# Designing a nanobody against a DUF402 domain-containing protein

The target is a DUF402 domain-containing protein from an Anaerolineales bacterium.

Target sequence: MRPRATAQSWRIKPMPAQTHALLIAGTYSSQEMQQIALGFIPVDQQDRWFLYFADGWLHVHRSWTGTCIFQLQLTPAEDGGFQTETLIVNRDPAEYRMTDDEYNVALVSYLIDHLLLNRFAELPLPGKMSDADAARHRQHVMGSKPGGSIRLNIVNGQ

Starting nanobody: QVQLQESGGGLVQPGGSLRLSCAASGSTFLIPMMGWYRQAPGKQRELVAAINRDGITNYADSVKGRFTISRDNAKNTVYLQMNSLKPEDTAVYYCTADDDAEDLDYWGQGTQVTVSS

Co-folded model of the target and the binder:
């Protein structure tokens, strides 16, 4: 079992005052929530994210800068699982300029599935991209190492 | 749009040294993370070294103790001092920049480093 991340496990910056909040629908089983609550502590220099869960919120940070990109509220459901409620997105343009709600929901869902639940998920793209730009986007999100089950030769041909 | 210009590559004998430079232009903000990747023929790209704007560094195990990354924030420029070069360091070295505010990483065109006796 991987070590549980806390706010002290990695460097972090606070979410700035400029934010956008939206409600999202989603559920996680109690077994999934056990994994989500562990978060993700960067191990490899290619790891681009640090995630920790505290006080009902999943905090999602870029690992190299500590910039807080997302905060996702997860609350207990009657069936013993958890449900998503509020997603808070960084809207300080000096820190994060992706304003597409569909992309941001897909990205936080991808990070949970890929990093916390260790299962296949498709990396979202922020619109139409050439193969070269998609590779640069993958590098931006996940680093140069293949990020788990998306190890397809779609963008690198080797 | 961020543009990256590498310089400093070349041919060097084993045990020699090279210093790579990469200047970034086109950003209104100090770039949060800059670094160097390398790719040898037939191999995947690998991280060599990275440095954030506060001066925190990381190195690949294969270069630790031999390579030093540094940056000059006033010039938005990153440097890679490469000492004790080995034939296995032969690769194209790419400067990269990652800005959390963007949706993709930026890459330079690459500079060849060849270590040969």

Nobody has measured binding here; every structure and every effect described below is computed by a structure prediction model.

## P32Y + D100A

Tell me whether the P32Y + D100A candidate gains or loses predicted affinity against the incumbent, the best design so far, which is for now the starting nanobody.

It loses predicted affinity, and by a large margin. Counting residues sequentially along the chain, P32 sits in CDR1 and rests against the target's T65. D100, in CDR3, forms a salt bridge with R62 and hydrogen bonds to T65 and T67. Alanine can do neither, and the model finds no credible placement for the altered binder. The loss of D100's charge may contribute, but the pair doesn't show which mutation matters. The incumbent stays.

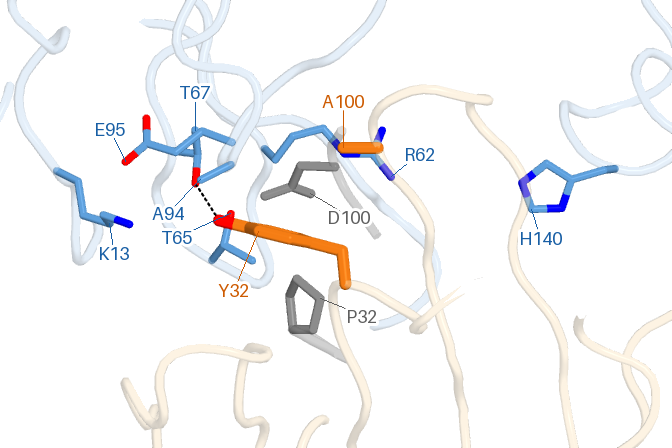
Close-up of P32Y + D100A, with the old side chains in gray, the new ones in orange and target residues, including R62, T65 and T67, in blue. Here and below, any dashes link polar atoms that lie close in one sampled model; the text follows the consensus of the predictions, so the two can differ.

## P32Y

If we make P32Y alone, do we lose predicted affinity?

Yes, a great deal of it is predicted to go. This time D100 is untouched, so the single CDR1 mutation is enough to cost the model its confident placement. In the incumbent, P32 is a compact, nonpolar contact for T65 on a target loop. Tyrosine is much bulkier, and a likely reason for the failure is that this spot has little room for it. The incumbent keeps its proline.

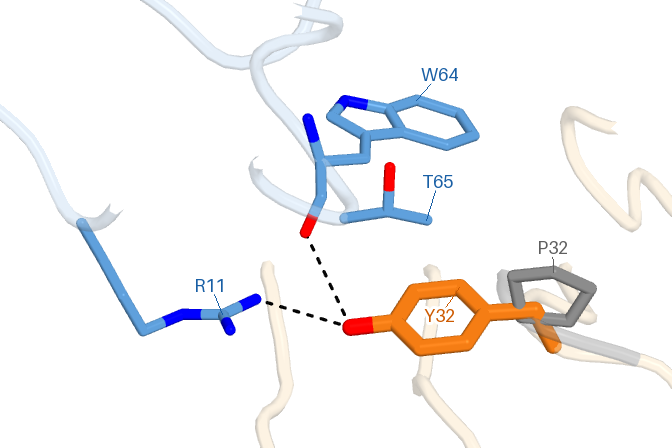
Close-up of P32Y, with the target's R11, W64 and T65.

## M33I + E102L

What is the net effect on predicted binding when the incumbent is altered to give the M33I + E102L candidate?

A large net loss in predicted binding. M33, in CDR1, lies against the target's W64, and isoleucine is still a greasy side chain. E102, in CDR3, is a different matter: it forms a salt bridge with R97, which uncharged leucine cannot replace. That lost charge pair is a plausible cause, though the two mutations were never separated. With no dependable pose for the candidate, its new contacts can't be read, and the incumbent is unchanged.

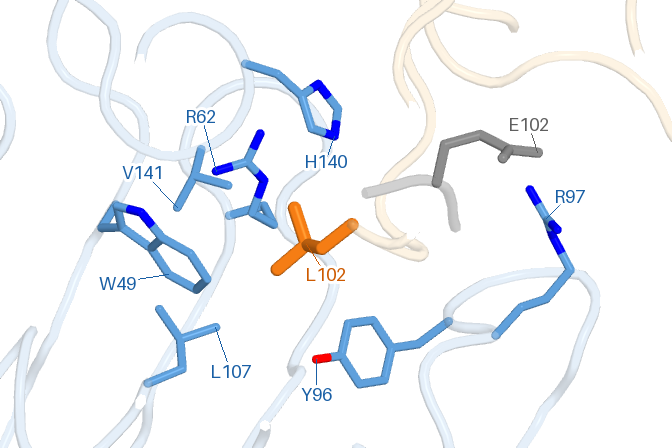
Close-up of E102L, with target residues including R62, Y96, R97 and H140.

## M33D + D99F

M33D + D99F: keep or toss, on predicted binding?

Toss; predicted binding worsens severely. M33 offers the target's W64 a nonpolar surface, and aspartate puts a negative charge there instead. D99, in CDR3, makes only slight contact with R97 and H140, so phenylalanine has little to displace but adds a large aromatic group. The charge placed beside W64's ring may be the greater problem, but the pair leaves that open. The model can't place this candidate with confidence, and the incumbent carries on.

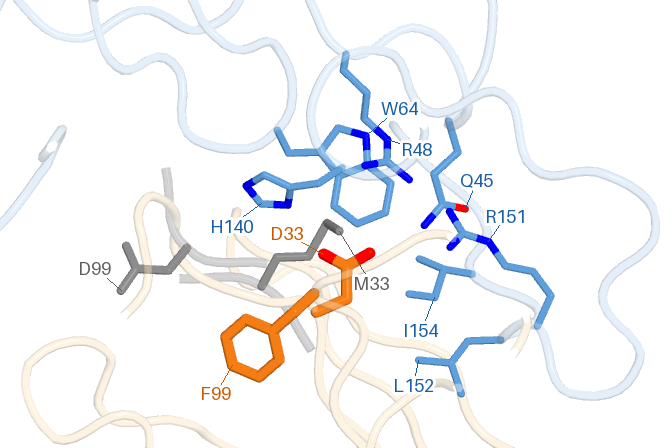
Close-up of M33D + D99F, with target residues including W64, R48 and H140.

## I56L

Is I56L likely to be harmful to binding?

No, it is predicted to be about neutral. I56 is a CDR2 residue lying against the target's R11, and L56 makes the same contact. Isoleucine and leucine are equal in size and both nonpolar, which probably explains why so little changes. With no predicted advantage, the mutation isn't carried forward, and I56 remains.

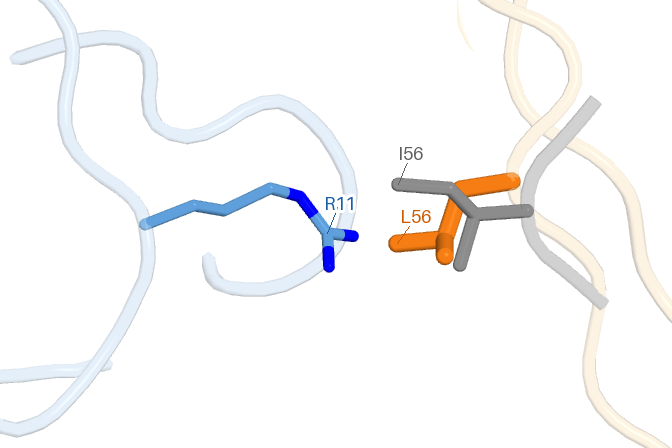
Close-up of I56L, with the target's R11.

## D100W + A101H

Would swapping the incumbent for the D100W + A101H candidate improve our predicted hit against the target?

No, it is a predicted setback, and a large one. D100 has its salt bridge with R62 and its hydrogen bonds to the two threonines, T65 and T67. Next to it, A101 fits against E95, Y96 and R97, and its backbone hydrogen-bonds with the backbone of E95 and R97. Tryptophan gives up the charge, and both replacements are far larger. Crowding in this stretch of CDR3 is a reasonable suspicion, but the model offers no trustworthy pose to confirm it. The incumbent stands.

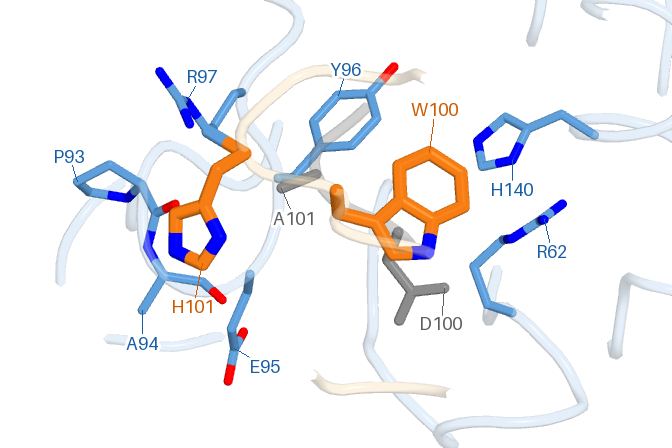
Close-up of D100W + A101H, with target residues including R62, E95, Y96 and R97.

## D98T + D103F

Tell me whether the D98T + D103F candidate gains or loses predicted affinity.

Neither; predicted affinity is about the same. In CDR3, D98 forms salt bridges with R48 and R62 and a hydrogen bond to H140, while T98 only touches H140. D103 lies against M98 and P126, and F103 instead reaches a broad group that includes R62, Y96, M98, Y103 and H140 of the target. The binder also shifts in its pose. The new aromatic contacts may offset the lost charge pairs, but neither mutation was tested alone. The incumbent is kept.

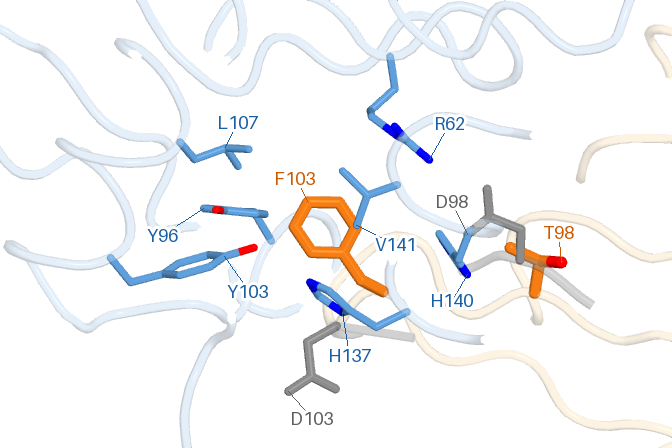
Close-up of D98T + D103F, with target residues including R62, Y96, Y103 and H140.

## D103G

If we make D103G, do we lose predicted affinity?

No, we gain it, and the predicted gain is large. D103's side chain lies against M98 and P126, both nonpolar, while its backbone hydrogen-bonds to H137. Glycine drops the side-chain contacts but keeps that backbone bond. Relief from holding a negative charge against nonpolar neighbors is a likely reason. Elsewhere, D54 gains a salt bridge with K13, while D100 loses its contacts with T65 and T67 except for one hydrogen bond to T65. D103G becomes the new incumbent.

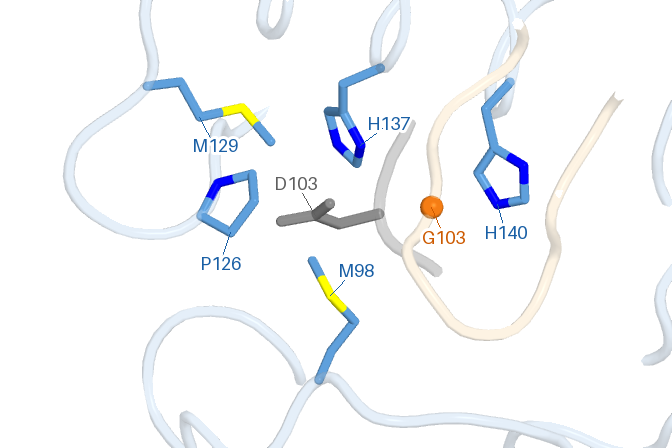
Close-up of D103G, with target residues including M98, P126 and H137.

## D98T + E102V

What is the net effect on predicted binding when the incumbent is altered to give the D98T + E102V candidate?

A large net loss in predicted binding. Both mutations remove an acid that faces arginine: D98 pairs with R48 and R62, and E102 with R97. Threonine is polar but uncharged, and valine is neither polar nor charged. Losing both sets of charge pairs together is a sensible explanation, though their shares can't be told apart. The model has no confident arrangement to offer, so the incumbent retains both acids.

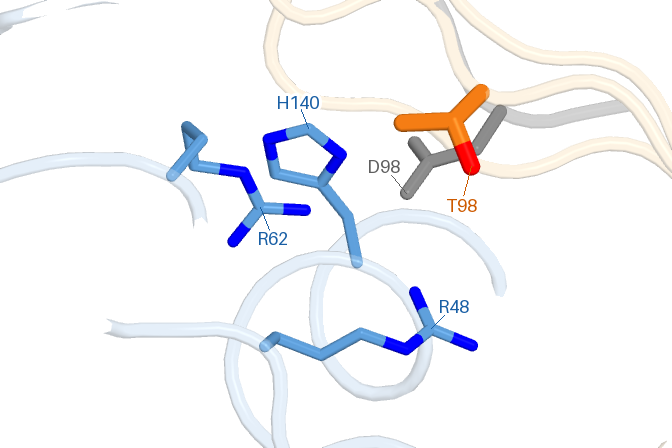
Close-up of D98T, with the target's R48, R62 and H140.

## A50F + A101Q

A50F + A101Q: keep or toss, on predicted binding?

Toss; predicted binding is much worse. Both positions hold a small alanine in close contact with the target. A50, in CDR2, touches W64. A101, in CDR3, sits against E95 and R97 and shares a backbone-to-backbone hydrogen bond with R97. Phenylalanine and glutamine are both considerably larger, so a clash at one site or both is a fair guess. The predicted complex loses its definition, and the incumbent stays in place.

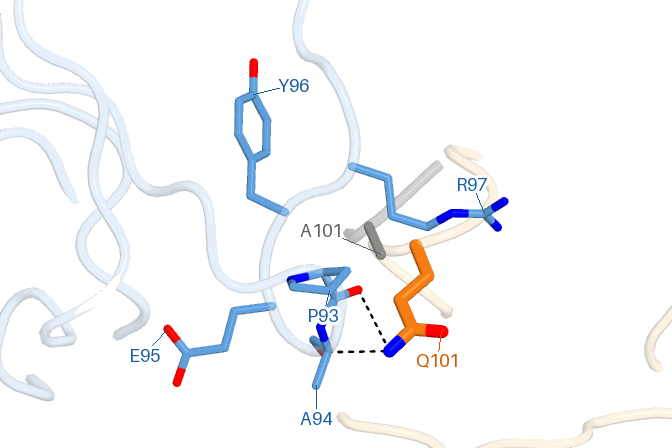
Close-up of A101Q, with target residues including E95, Y96 and R97.

## A50G + E102S

Is A50G + E102S likely to be harmful to binding?

Yes, the prediction is strongly harmful. A50G removes only a methyl group, the one that touches W64. E102S takes away the negative charge that pairs with R97 and leaves a short polar side chain. The loss of that salt bridge seems the likelier cause, but the mutations came together and glycine's part is unknown. No reliable pose emerges, and the incumbent goes forward as it was.

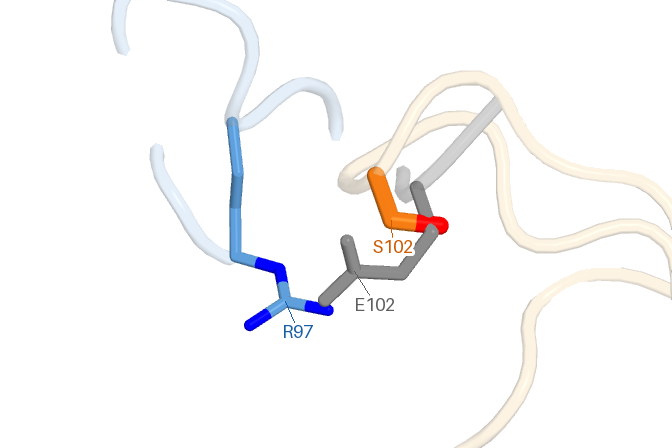
Close-up of E102S, with the target's R97.

## D54L + L104Y

Would swapping the incumbent for the D54L + L104Y candidate improve our predicted hit against the target?

No, it is a severe setback by prediction. D54, in CDR2, forms a salt bridge with K13, which leucine cannot make. L104, in CDR3, nestles against D133, R136 and H137 on the target's helices, and tyrosine is larger and carries a hydroxyl. The lost charge pair may account for some of the damage, but the result can't be divided between the two sites. The model fails to settle on a pose, so D54 and L104 both remain.

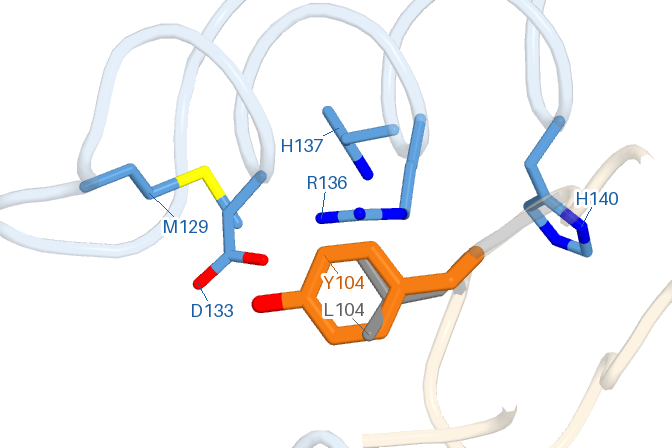
Close-up of L104Y, with target residues including D133, R136 and H137.

## D54Y + Y59Q

Tell me whether the D54Y + Y59Q candidate gains or loses predicted affinity.

It loses predicted affinity, again heavily. Tyrosine at 54 can't supply the negative charge that D54 holds toward K13. Y59, also in CDR2, hydrogen-bonds to Q45 through its backbone, so changing its side chain need not remove that bond directly. The missing charge at 54 is therefore one possible reason, but Y59Q isn't cleared by this test. The binding pose becomes uncertain, and the incumbent holds.

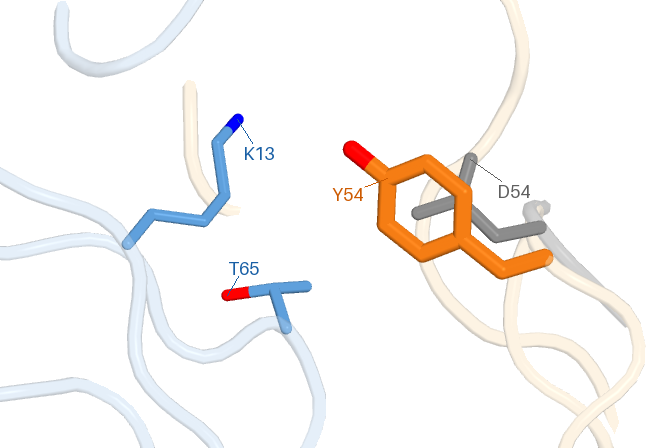
Close-up of D54Y, with the target's K13 and T65.

## D100E + G103A

If we make D100E + G103A, do we lose predicted affinity?

No, we gain some: the candidate is predicted to be plainly better. E100 keeps the salt bridge with R62, regains contact with T65 and hydrogen-bonds to both T65 and T67. A103 gives up the backbone hydrogen bond to H137 but now touches M98 and H140. Glutamate has the same charge as aspartate on a longer side chain, which may help it reach more of the target. The pair can't be split, so both mutations enter the new incumbent.

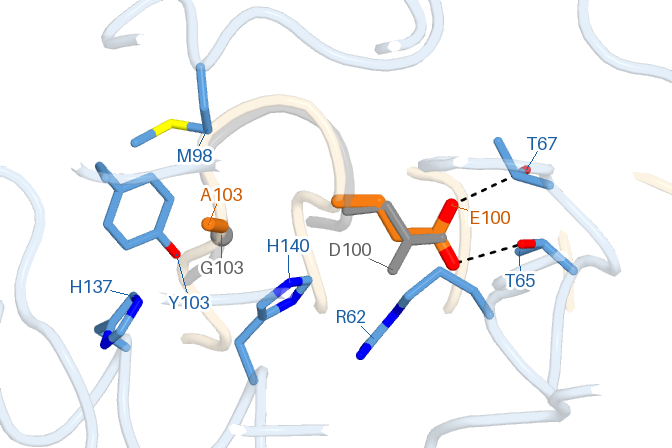
Close-up of D100E + G103A, with target residues including R62, T65, T67, M98 and H140.

## N52D + A103D

What is the net effect on predicted binding when the incumbent is altered to give the N52D + A103D candidate?

A large net loss in predicted binding, even though the list of contacts looks healthy. In CDR2, N52's side chain hydrogen-bonds to the backbone of W64; D52 forms a salt bridge with R11 instead. D103 gains hydrogen bonds to Y96, Y103 and H140 of the target. E100 loses its contact with H140, but these changes don't explain so large a drop. The incumbent keeps N52 and A103.

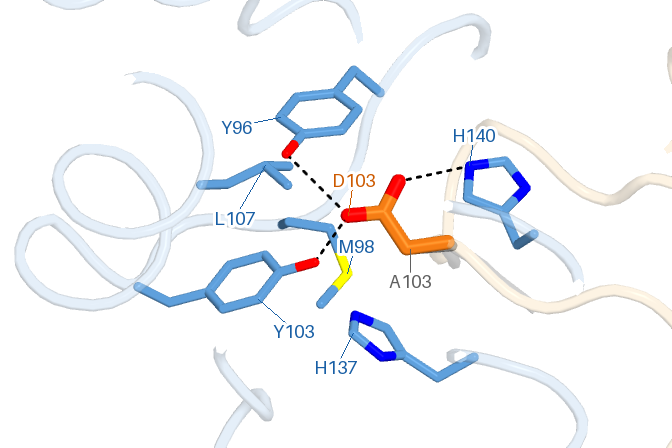
Close-up of A103D, with target residues including Y96, M98, Y103 and H140.

## E100Q + D105A

E100Q + D105A: keep or toss, on predicted binding?

Toss; predicted binding falls sharply. Glutamine is close to glutamate in size but has no charge to pair with R62. D105, near the end of CDR3, forms a salt bridge with R48 and touches Q139 and H140, and alanine loses the charge along with most of the side chain. Removing two acids that face arginines is the probable cause, without showing which counts for more. The model gives no firm pose, and the incumbent remains.

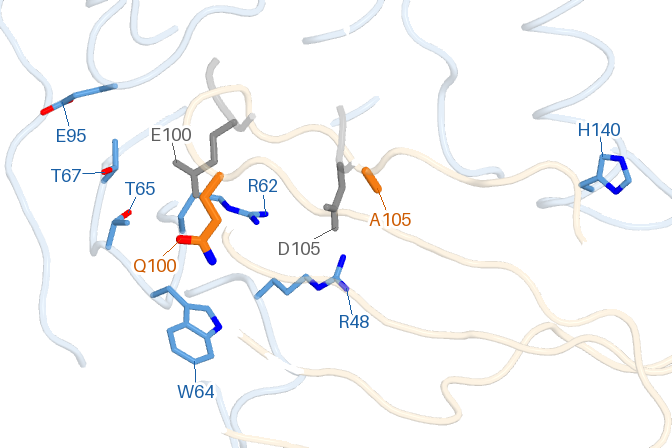
Close-up of E100Q + D105A, with target residues including R48, R62, T65 and T67.

## M33V + N58G

Is M33V + N58G likely to be harmful to binding?

No, it is likely beneficial, with a plain predicted improvement. V33 is smaller than methionine but still nonpolar, and it stays against W64. N58, in CDR2, hydrogen-bonds to Q45 and touches W64, whereas G58 hardly meets either. A few contacts elsewhere also disappear, so the contacts don't explain the gain, and the two mutations can't be credited separately. Both are carried into the incumbent.

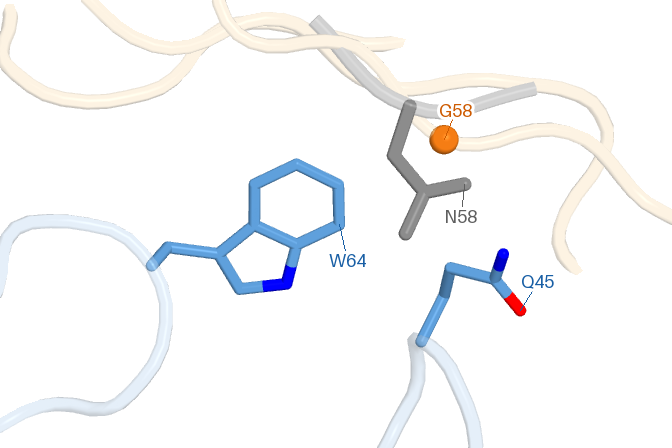
Close-up of N58G, with the target's Q45 and W64.

## The best design overall

The last incumbent is the overall best, predicted to bind far better than the starting nanobody. It differs from it by M33V + N58G + D100E + D103A.

Final nanobody: QVQLQESGGGLVQPGGSLRLSCAASGSTFLIPVMGWYRQAPGKQRELVAAINRDGITGYADSVKGRFTISRDNAKNTVYLQMNSLKPEDTAVYYCTADDEAEALDYWGQGTQVTVSS

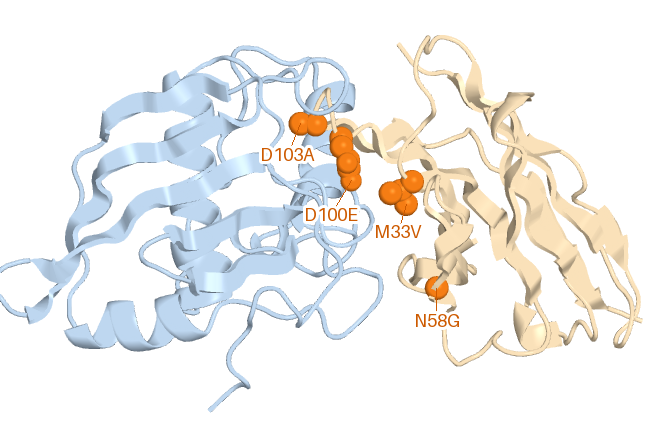
The whole final complex, with the target in pale blue, the binder in pale orange and the side chains that differ from the start as orange spheres.

## What this target wants from a binder

The predictions favor a CDR3 rich in acids, set against the target's arginines. In the final model, D98 pairs with R48 and R62, E100 with R62, E102 with R97 and D105 with R48. Every candidate that removes the charge at 100, 102 or 105 is predicted to be far worse, though always with a second mutation present. Position 98 is less strict, since D98T is tolerated alongside D103F. At position 100, the longer glutamate appears in an improved pair. In CDR2, D54 facing K13 also looks worth keeping, with the same doubt about companion mutations.

Not every position wants an acid. At 103, near M98, the predictions favor a small, uncharged residue: D103G helps on its own, alanine arrives in a better pair, and restoring aspartate accompanies a large loss.

Small or nonpolar side chains suit several other places. P32 should stay, because tyrosine alone is predicted to ruin the pose. Position 33 wants a nonpolar residue against W64, and valine is acceptable there. Alanine is the safest choice at 50 and 101, and leucine at 104, although their replacements were tried only in pairs. Position 56 accepts isoleucine or leucine, and glycine is allowed at 58.

What to avoid, then, is neutralizing the acids that face arginines, adding bulk at 32, and placing a negative charge at 103. A longer list of contacts is no guarantee either: N52D + A103D adds several and is still predicted to be far worse.